Interviewer: A phenylalanine on a target loop, ringed by hydrophobic binder side chains, stands out at this site on TLD domain-containing protein 2-like, from ray-finned fish.

The target sequence, possibly one domain of the protein, is: MLRAMHYSPLVNHLNEAPVSDESSDEDDKECETCRSTGANENSSNSDLSAENTCRPPGISNEDSCEPILTGESKVLLGEQIKQISMHFPPRLTACTWTLEYSTMKHGTSLRTLYRSMHGLDCSTFMVIKDTDGQVFGAFCSSPLRVSDCFYGTGETFLFSFSPELQVFKWTSENSFFVKGNLDSFAFGGGRGIFGLWLDGDLYHGRSHTCDTFNNNILSKTEDFFVHVMEVWALK

The starting design, a 74-residue minibinder, is: QDYVEIHFLNIDWERFSLAALERQLAWARRALARREAGEPLGRDMMYSELTTDEVREIIRRLEAAIARKRRAAQ

Folding the sequences together gives this model.
């Protein structure tokens, strides 16, 4: 039990979240968040073509900012992939996305999802398209797993594409990044509620504003129902 | 960014702002009231994995932290 206390000094910020100034020096690279305006990009006309369509590095920027996907996304368009990739930590620039779990391919079982994450040591990107067509999800620096503890890092964030991309980064108010239970899992906390929560059937979920990310409700309403959920390992 | 892994019962509440503590306490009290009324907590609540006695302990710790912060603000 006590070994779960790998606490970072960052929680200290929560006590002093200066009401009005601790100016976001936590900041992080706001530059990267601003660059994702829709340049021309290789999105295919829908989902199936996104896989393996990463163009070689080349003319567009000297660096290879384009991610490489080893599978197809049924949720994200190529432009969306490019936009959200700009918000990943810098060490994941030009990372490879490997599809580890999809409710369309592997069923709708949280236990199966946890098994697919077993043995991985990589960052995780989860994306959901709900039955109303809203697209949203979470990034975290580690695989999803069952734990009696909250775990993660301040690199964890929530996001939504309904209507435009919004990224909700760590507020430093608490460190409730990820919680994995046997029959549900969640990102973000505070006020006794989670920012993004999924039931073990991977069909019903909820989203609330939470103190960890100060996020909007990620779907149209607090309750949402998954049409497709994908979990990508980022390497 | 440092990795953290912390059990709900081991949180150092003294590091939270007064406003965050008050919000947390209100929710913990709602959870306790539902448990005492015999009503289940939804699995979408942060307290759902804790026993009733564990929720009472969190409430005691939150109240103590709030009281200390209010005195320090005098």
């Amino acid at each position: 039990m006590l070994r779960a206390m790998h606490y970072s000094p960052l929680v200290n910020h929560l006590n002093e979240a200066p009401v009005s100034d601790e100016s976001s020096d936590e900041d992080d690279k706001e530059c990267e968040t601003c660059r994702s305006t829709g340049a021309n990009e290789n999105s295919s006309n829908s989902d199936l073509s996104a896989e393996n369509t990463c163009r070689p590095p080349g003319i567009s920027n000297e660096d290879s900012c384009e991610p490489i996907l080893t599978g197809e996304s049924k949720v994200l368009l190529g432009e969306q992939i490019k936009q959200i990739s700009m918000h990943f930590p810098p060490r994941l620039t030009a990372c490879t996305w490997t599809l580890e779990y999809s409710t369309m391919k592997h069923g709708t079982s949280l236990r199966t999802l946890y098994r697919s994450m077993h043995g991985l040591d990589c960052s995780t990107f989860m994306v959901i398209k709900d039955t109303d067509g809203q697209v949203f999800g979470a990034f975290c620096s580690s695989p999803l797993r069952v734990s009696d503890c909250f775990y993660g890092t301040g690199e964890t964030f929530l996001f939504s594409f309904s209507p435009e991309l919004q990224v909700f980064k760590w507020t430093s108010e608490n460190s409730f990044f990820v919680k994995g239970n046997l029959d549900s899992f969640a990102f973000g906390g505070g006020r006794g509620i989670f920012g993004l929560w999924l039931d073990g059937d991977l069909y019903h979920g909820r989203s609330h504003t939470c103190d960890t990310f100060n996020n909007n409700i990620l779907s149209k309403t607090e309750d949402f129902f998954v049409h497709v959920m994908e979990v990508w390992a980022l390497k | 960014q440092d990795y953290v892994e912390i059990h709900f019962l081991n949180i150092d509440w003294e590091r939270f702002s007064l406003a965050a503590l008050e919000r947390q306490l209100a929710w913990a009290r709602r959870a306790l009231a539902r448990r005492e009324a015999g009503e289940p907590l939804g699995r979408d609540m942060m307290y759902s994995e804790l026993t009733t006695d564990e929720v009472r302990e969190i409430i005691r710790r939150l109240e103590a932290a709030i009281a200390r912060k209010r005195r320090a603000a005098q």

How do they meet?

Designer: That residue is the target's Phe176. Nearby, a binder strand pairs with target Phe150 and Gly152, while a helix and a loop lie against the stretch around Arg191. Residues numbered above 100 are the target's, and lower numbers are the binder's unless stated. Every structure here is a computed model, and every binding outcome a prediction rather than a measurement.

Interviewer: Binder loop residue Asp44 touches target Trp197 and forms a salt bridge with Arg206. Is the p.Asp44Trp mutant predicted to bind worse than the starting design?

Designer: No, better, and it becomes the current lead. Trp44 lies against Ile193, Trp197 and Arg206 and makes a backbone hydrogen bond with Phe194. The binder shifts, taking Glu49 away from the like-charged Asp183 and breaking Arg43's salt bridge to it. The broad ring probably covers this patch better than a small acid.

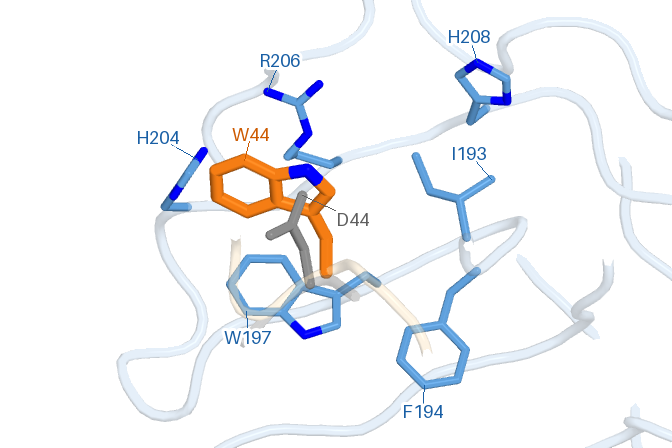
The p.Asp44Trp change near target Ile193, Phe194, Trp197 and Arg206, with the old side chain gray, the new one orange and target residues blue. Dashes in these pictures mark polar contacts in a single prediction; some don't hold up in repeat predictions, and the text doesn't count them.

Interviewer: Asn10, in a binder loop, has no lasting target contact. Does p.Asn10Gly improve predicted binding?

Designer: No, it makes it far worse, with no reliable pose. The contacts don't explain this, though glycine may leave the loop too flexible.

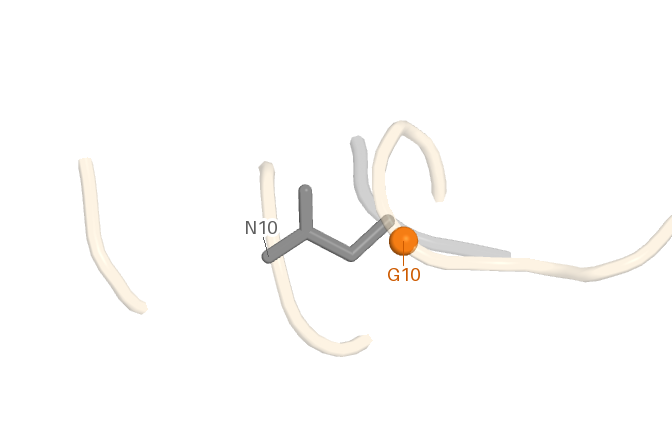
The p.Asn10Gly change, with no target residue near enough to draw.

Interviewer: Binder Tyr3 hydrogen-bonds to target Arg145, Glu5 forms a salt bridge with it, Ile6 pairs with Phe150, and Met46 nestles among Phe150, Phe176, Ile193 and Phe194. Can p.Tyr3Leu, p.Glu5Asp, p.Ile6Tyr and p.Met46Lys together be regarded as beneficial?

Designer: No, they are predicted to be highly detrimental, and no convincing complex forms. Lysine's charge in that hydrophobic pocket is a plausible cause, but no change is isolated.

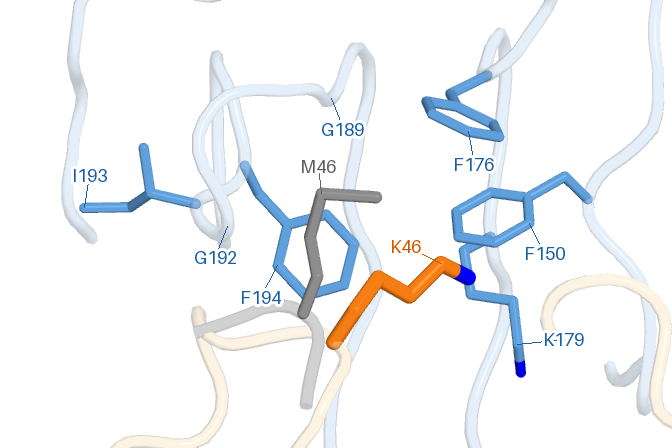
The p.Met46Lys change, overlaid on the earlier pose among target Phe150, Phe176, Ile193 and Phe194.

Interviewer: The binder's strand residue Val4 pairs with Gly152 and touches Phe177, and His7 rests on Asp148 and Cys149. Gln1 and helical Ala20 only graze the target. What's the predicted effect of p.Gln1Leu, p.Val4Ala, p.His7Asn and p.Ala20Leu together?

Designer: Negative, strongly so. The binder has no dependable placement. Smaller side chains at 4 and 7 might loosen the strand, though any of the changes could be responsible.

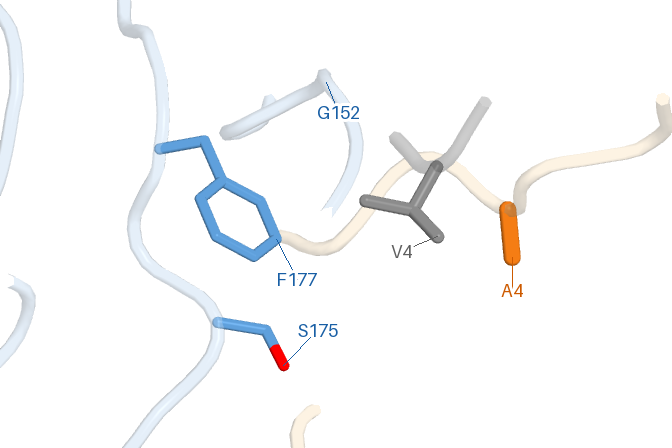
The p.Val4Ala change beside target Gly152, Ser175 and Phe177.

Interviewer: Binder loop residue Phe16 leans on Asn174 and Phe176. Is p.Phe16Arg expected to bind worse than the current lead?

Designer: Yes, far worse, without a trustworthy pose. A charged group may be poorly tolerated in the hydrophobic cluster around Phe176.

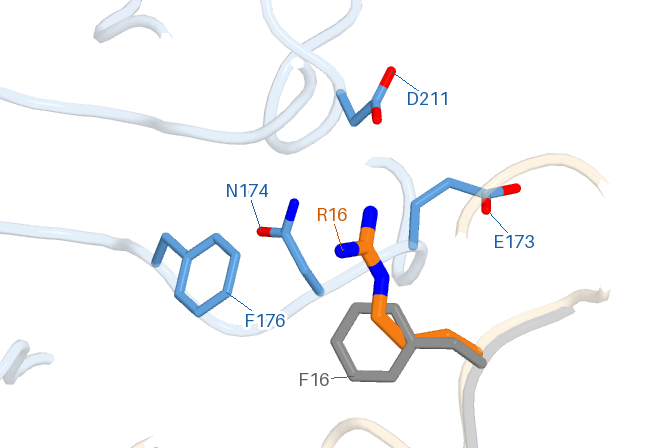
The p.Phe16Arg change, overlaid on the earlier pose near target Glu173, Asn174 and Phe176.

Interviewer: Ile11, in the same loop, also touches Phe176. Does p.Ile11Val improve binding?

Designer: Yes, in the prediction, and it joins Trp44 in the current lead. Val11 keeps the contact, and the binder shifts so that its Phe8 also reaches Phe176. Trimming one carbon perhaps lets the cluster settle more snugly.

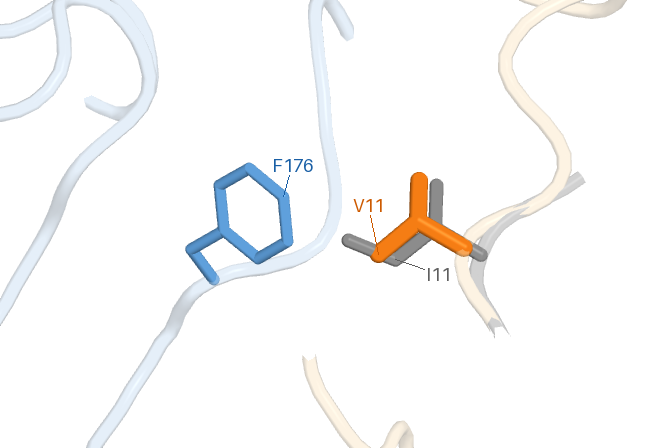
The p.Ile11Val change beside target Phe176.

Interviewer: With Val11 now against Phe176, can p.Val11Arg be regarded as beneficial?

Designer: No, it is computed to be very detrimental. Arg11 finds no stable partner. In the shifted pose binder Arg23 gains a salt bridge with Glu173, but Tyr3 loses Arg145 and Tyr151. The position seems to suit a compact hydrophobic group, which can sit against an aromatic ring without burying a charge.

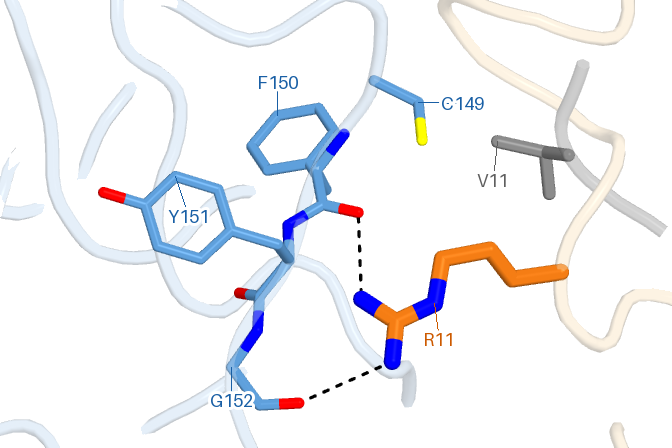
The p.Val11Arg change, with the old binder overlaid on the new pose and target Cys149 through Gly152 drawn.

Interviewer: On the binder strand, Glu5 pairs its charge with Arg145 and touches Cys149. What's the predicted effect of p.Glu5Arg?

Designer: Negative, by a wide margin. No credible pose emerges, probably because the new arginine and the target's Arg145 repel each other.

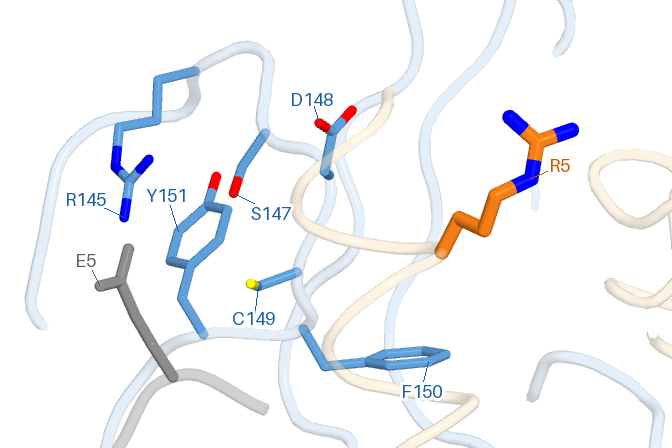
The p.Glu5Arg change, overlaid on the earlier pose near target Arg145, Cys149 and Tyr151.

Interviewer: In the current lead, loop residue Glu49 touches Asn181 and again sits near the like-charged Asp183. Is p.Glu49Asn worse at binding?

Designer: No, it is predicted to be equivalent, so Glu49 stays. Asn49 just brushes Asn181, and a shift lets binder Ser17 hydrogen-bond to Glu173. Relief from repulsion may be offset by looser contact.

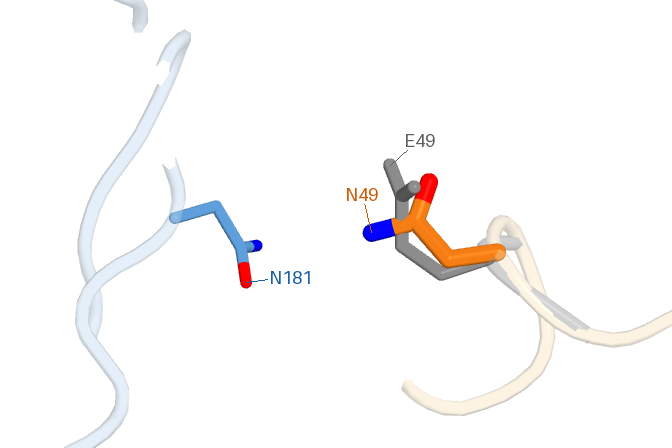
The p.Glu49Asn change beside target Asn181, with the old binder overlaid on the new pose.

Interviewer: Binder Phe16 still rests on Asn174 and Phe176. Does p.Phe16Leu improve modelled binding?

Designer: No, it's roughly neutral and isn't kept. Leu16 skims Glu173 and Asn174, and Ser17 again bonds to Glu173. The ring appears dispensable, which suggests that arginine's trouble here lies in its charge or length.

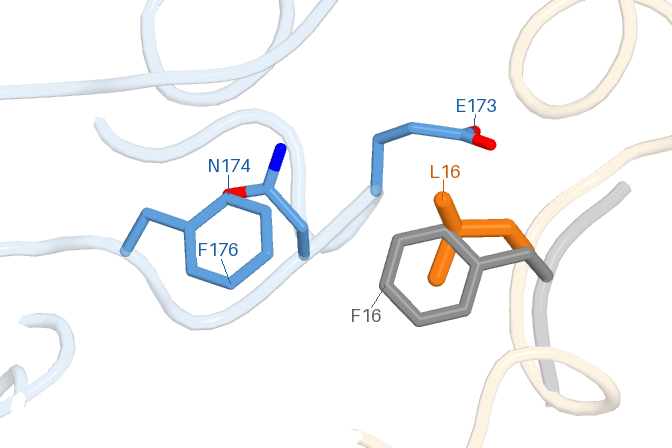
The p.Phe16Leu change near target Glu173, Asn174 and Phe176.

Interviewer: Asp2, near the binder's amino terminus, only grazes Gly152 and Thr153. Can p.Asp2Arg be considered beneficial?

Designer: No, predicted binding is far worse. Arg2 holds no steady contact, and the binder adopts a different pose. Such light contacts don't explain the loss, although charge reversal may favor another arrangement.

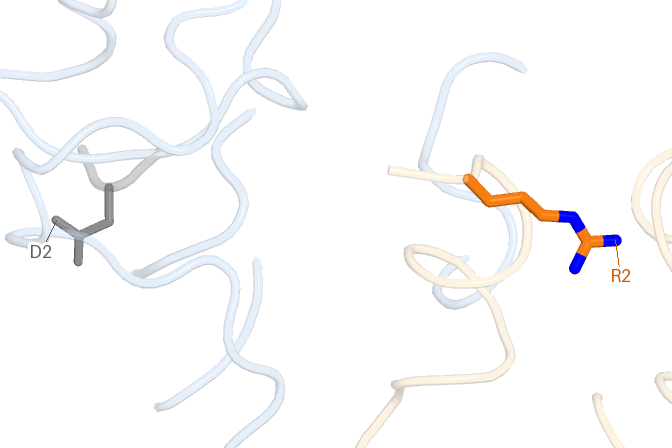
The p.Asp2Arg change, with the old binder overlaid on the new pose and no target residue close enough to show.

Interviewer: On the binder helix, Trp27 hydrogen-bonds to Arg191's backbone and covers Gly192 and Ile193, while Gln24 brushes that loop. Ile6 pairs with Phe150, and Phe16 touches Phe176. What's the effect of combining p.Ile6Lys, p.Phe16Trp, p.Gln24Lys and p.Trp27Asp?

Designer: Negative, with a large predicted loss and no reliable pose. Lysine near Arg191 might be repelled, or tryptophan might crowd Phe176, but the causes can't be separated.

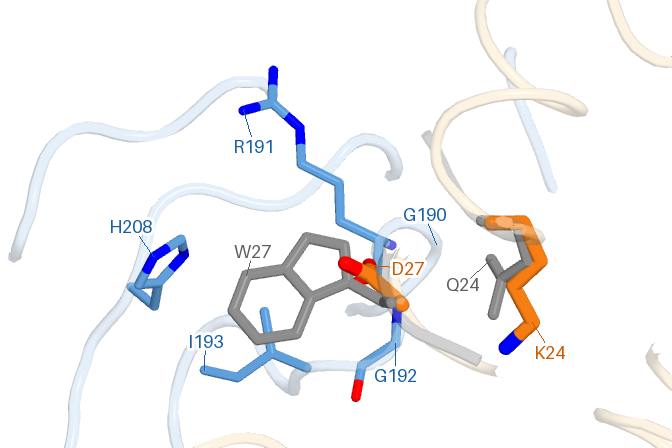
The p.Trp27Asp and p.Gln24Lys changes, overlaid on the earlier pose near target Gly190 through Ile193.

Interviewer: Binder Asp2 and Gln24 touch the target lightly, Glu5 bridges to Arg145, and Trp27 covers the Arg191 loop. Is a mutant with p.Asp2Glu, p.Glu5Met, p.Gln24Glu and p.Trp27Ala predicted to bind worse?

Designer: No, better, and all four enter the current lead. Glu2 remains peripheral, Met5 touches Cys149, Glu24 hydrogen-bonds to Arg191's backbone, and Ala27 sits against that arginine. As the pose shifts, Glu49 gains a salt bridge with Lys179 and a hydrogen bond with Asn181, while Phe16 leaves Phe176. A less bulky, more acidic helix face may suit Arg191, though no single change earns the credit. In this combination, neither the Arg145 salt bridge nor the Trp27 ring is essential.

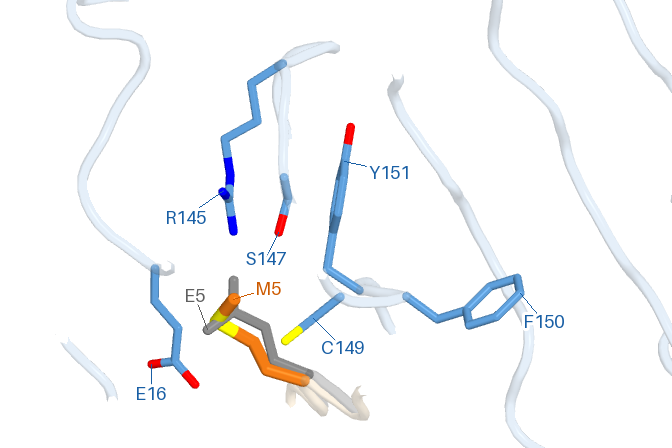
The p.Glu5Met change near target Arg145, Cys149 and Tyr151, with the old binder overlaid on the new pose.

Interviewer: Binder loop residue Arg43 now forms salt bridges with Asp183 and Asp199, and its backbone hydrogen-bonds to Trp197. Does p.Arg43Thr improve predicted binding?

Designer: No, it's about neutral, and Arg43 stays. Thr43 gives up the salt bridges but keeps the backbone bond and adds another hydrogen bond to Trp197, which may compensate.

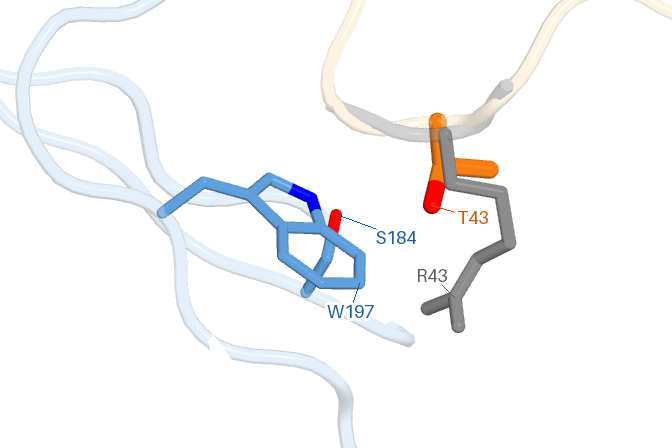
The p.Arg43Thr change near target Ser184 and Trp197, with the old binder overlaid on the new pose.

Interviewer: Met45, in that loop, scarcely reaches Gly192 and Phe194. Can p.Met45Glu be regarded as beneficial?

Designer: No, it is predicted to be inconsequential and isn't carried forward. Glu45 makes the same faint contacts, while binder Gln1 gains a hydrogen bond to Gly154. The side chain at 45 probably faces mostly solvent.

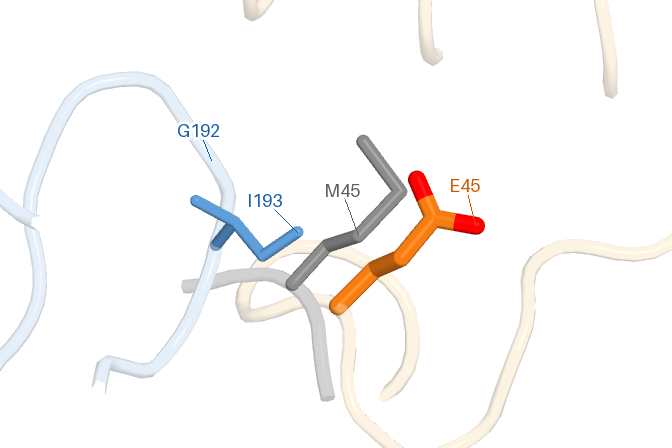
The p.Met45Glu change beside target Gly192 and Ile193.

Interviewer: Phe8, just past the binder strand, lies against Phe150 and Phe176. What's the computed effect of p.Phe8Leu?

Designer: Neutral, so Phe8 remains. Leu8 touches both rings in a shifted pose, suggesting that hydrophobic bulk matters more here than aromaticity.

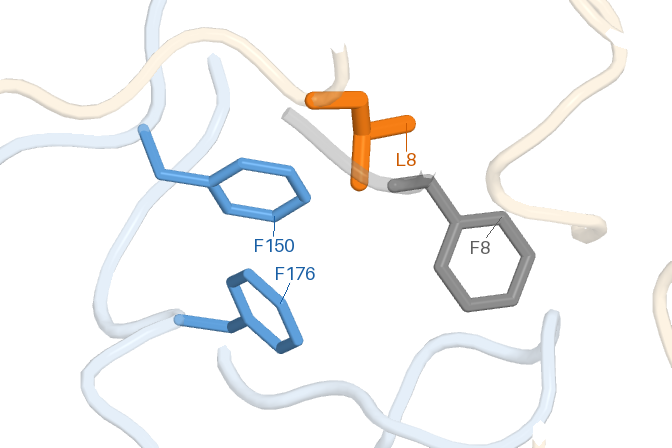
The p.Phe8Leu change beside target Phe150 and Phe176.

Interviewer: Binder loop residue Tyr47 rests on Gly192. Is p.Tyr47His expected to bind worse than the current lead?

Designer: Yes, far worse. His47 touches Phe150 instead, and in the shifted pose Arg43 loses its salt bridge and hydrogen bond to Asp183. Since threonine at 43 does without those, the likelier cause is that the smaller, more polar ring seats the loop poorly.

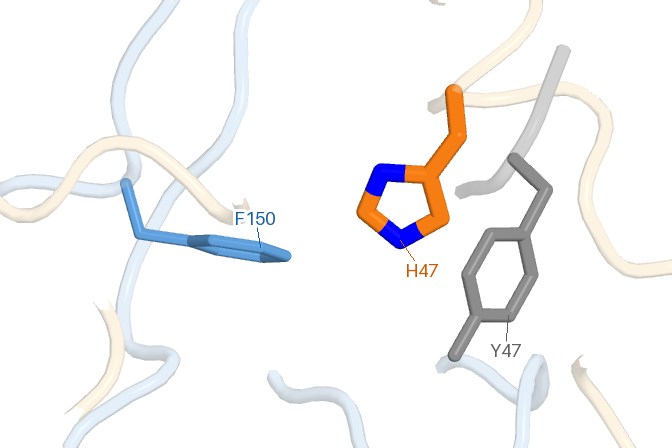
The p.Tyr47His change beside target Phe150, with the old binder overlaid on the new pose.

Interviewer: Binder His7 touches Asp148 and Cys149, Phe8 meets Phe150 and Phe176, Leu9 has no regular partner, and helical Arg23 lies against the like-charged Arg191. Do p.His7Glu, p.Phe8Tyr, p.Leu9Asn and p.Arg23Ser together improve binding?

Designer: No, they make predicted binding worse. Glu7 keeps only Cys149, Tyr8 and Ser23 retain their predecessors' partners, and Asn9 has none. The pose shifts, bringing Glu24 near the like-charged Asp211 and breaking Arg43's bridge to Asp183. An acid beside Asp148 may contribute, but that change isn't isolated.

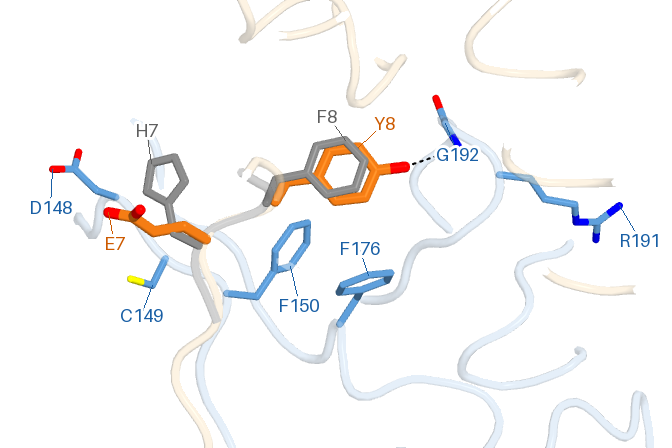
The p.His7Glu and p.Phe8Tyr changes near target Asp148, Cys149, Phe150 and Phe176.

Interviewer: Which design comes out best overall?

Designer: The one carrying p.Asp2Glu, p.Glu5Met, p.Ile11Val, p.Gln24Glu, p.Trp27Ala and p.Asp44Trp. It is predicted to bind far better than the start, with a confidently modelled interface.

Its sequence is: QEYVMIHFLNVDWERFSLAALERELAAARRALARREAGEPLGRWMMYSELTTDEVREIIRRLEAAIARKRRAAQ

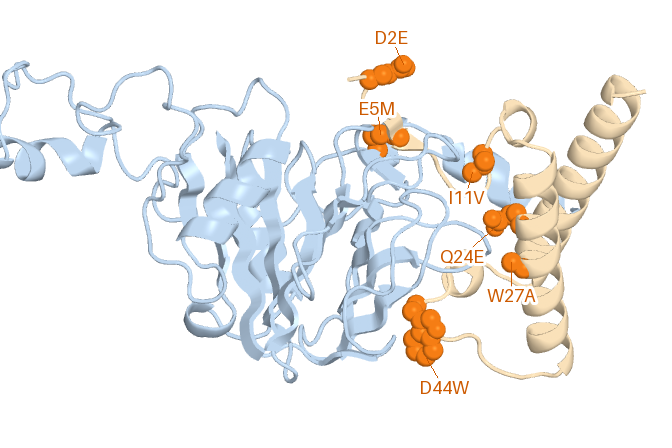
The whole final complex, with the target pale blue, the binder pale orange and side chains that differ from the start as orange spheres.

Interviewer: What does this target want from a binder?

Designer: The predictions favor backbone pairing supported by hydrophobic side chains. Binder Val4 and Ile6 pair with target Gly152 and Phe150, while Trp44 and Met46 pair with Phe194 and Gly192. Met46 also fills an aromatic pocket, though it is never changed alone. Single changes support tryptophan at 44 against Trp197 and Arg206, compact valine at 11 against Phe176, and tyrosine over histidine at 47. Leucine serves about as well as phenylalanine at 8 and 16, and positions 43, 45 and 49 have some latitude. Glu2, Met5, Glu24 and Ala27 are favored only as a set.

The models disfavor arginine at binder positions 2, 5, 11 and 16, so positive charge is best kept away from target Arg145 and the Phe176 cluster. They also disfavor glycine at 10, showing that a loop residue can matter even when it makes little contact with the target.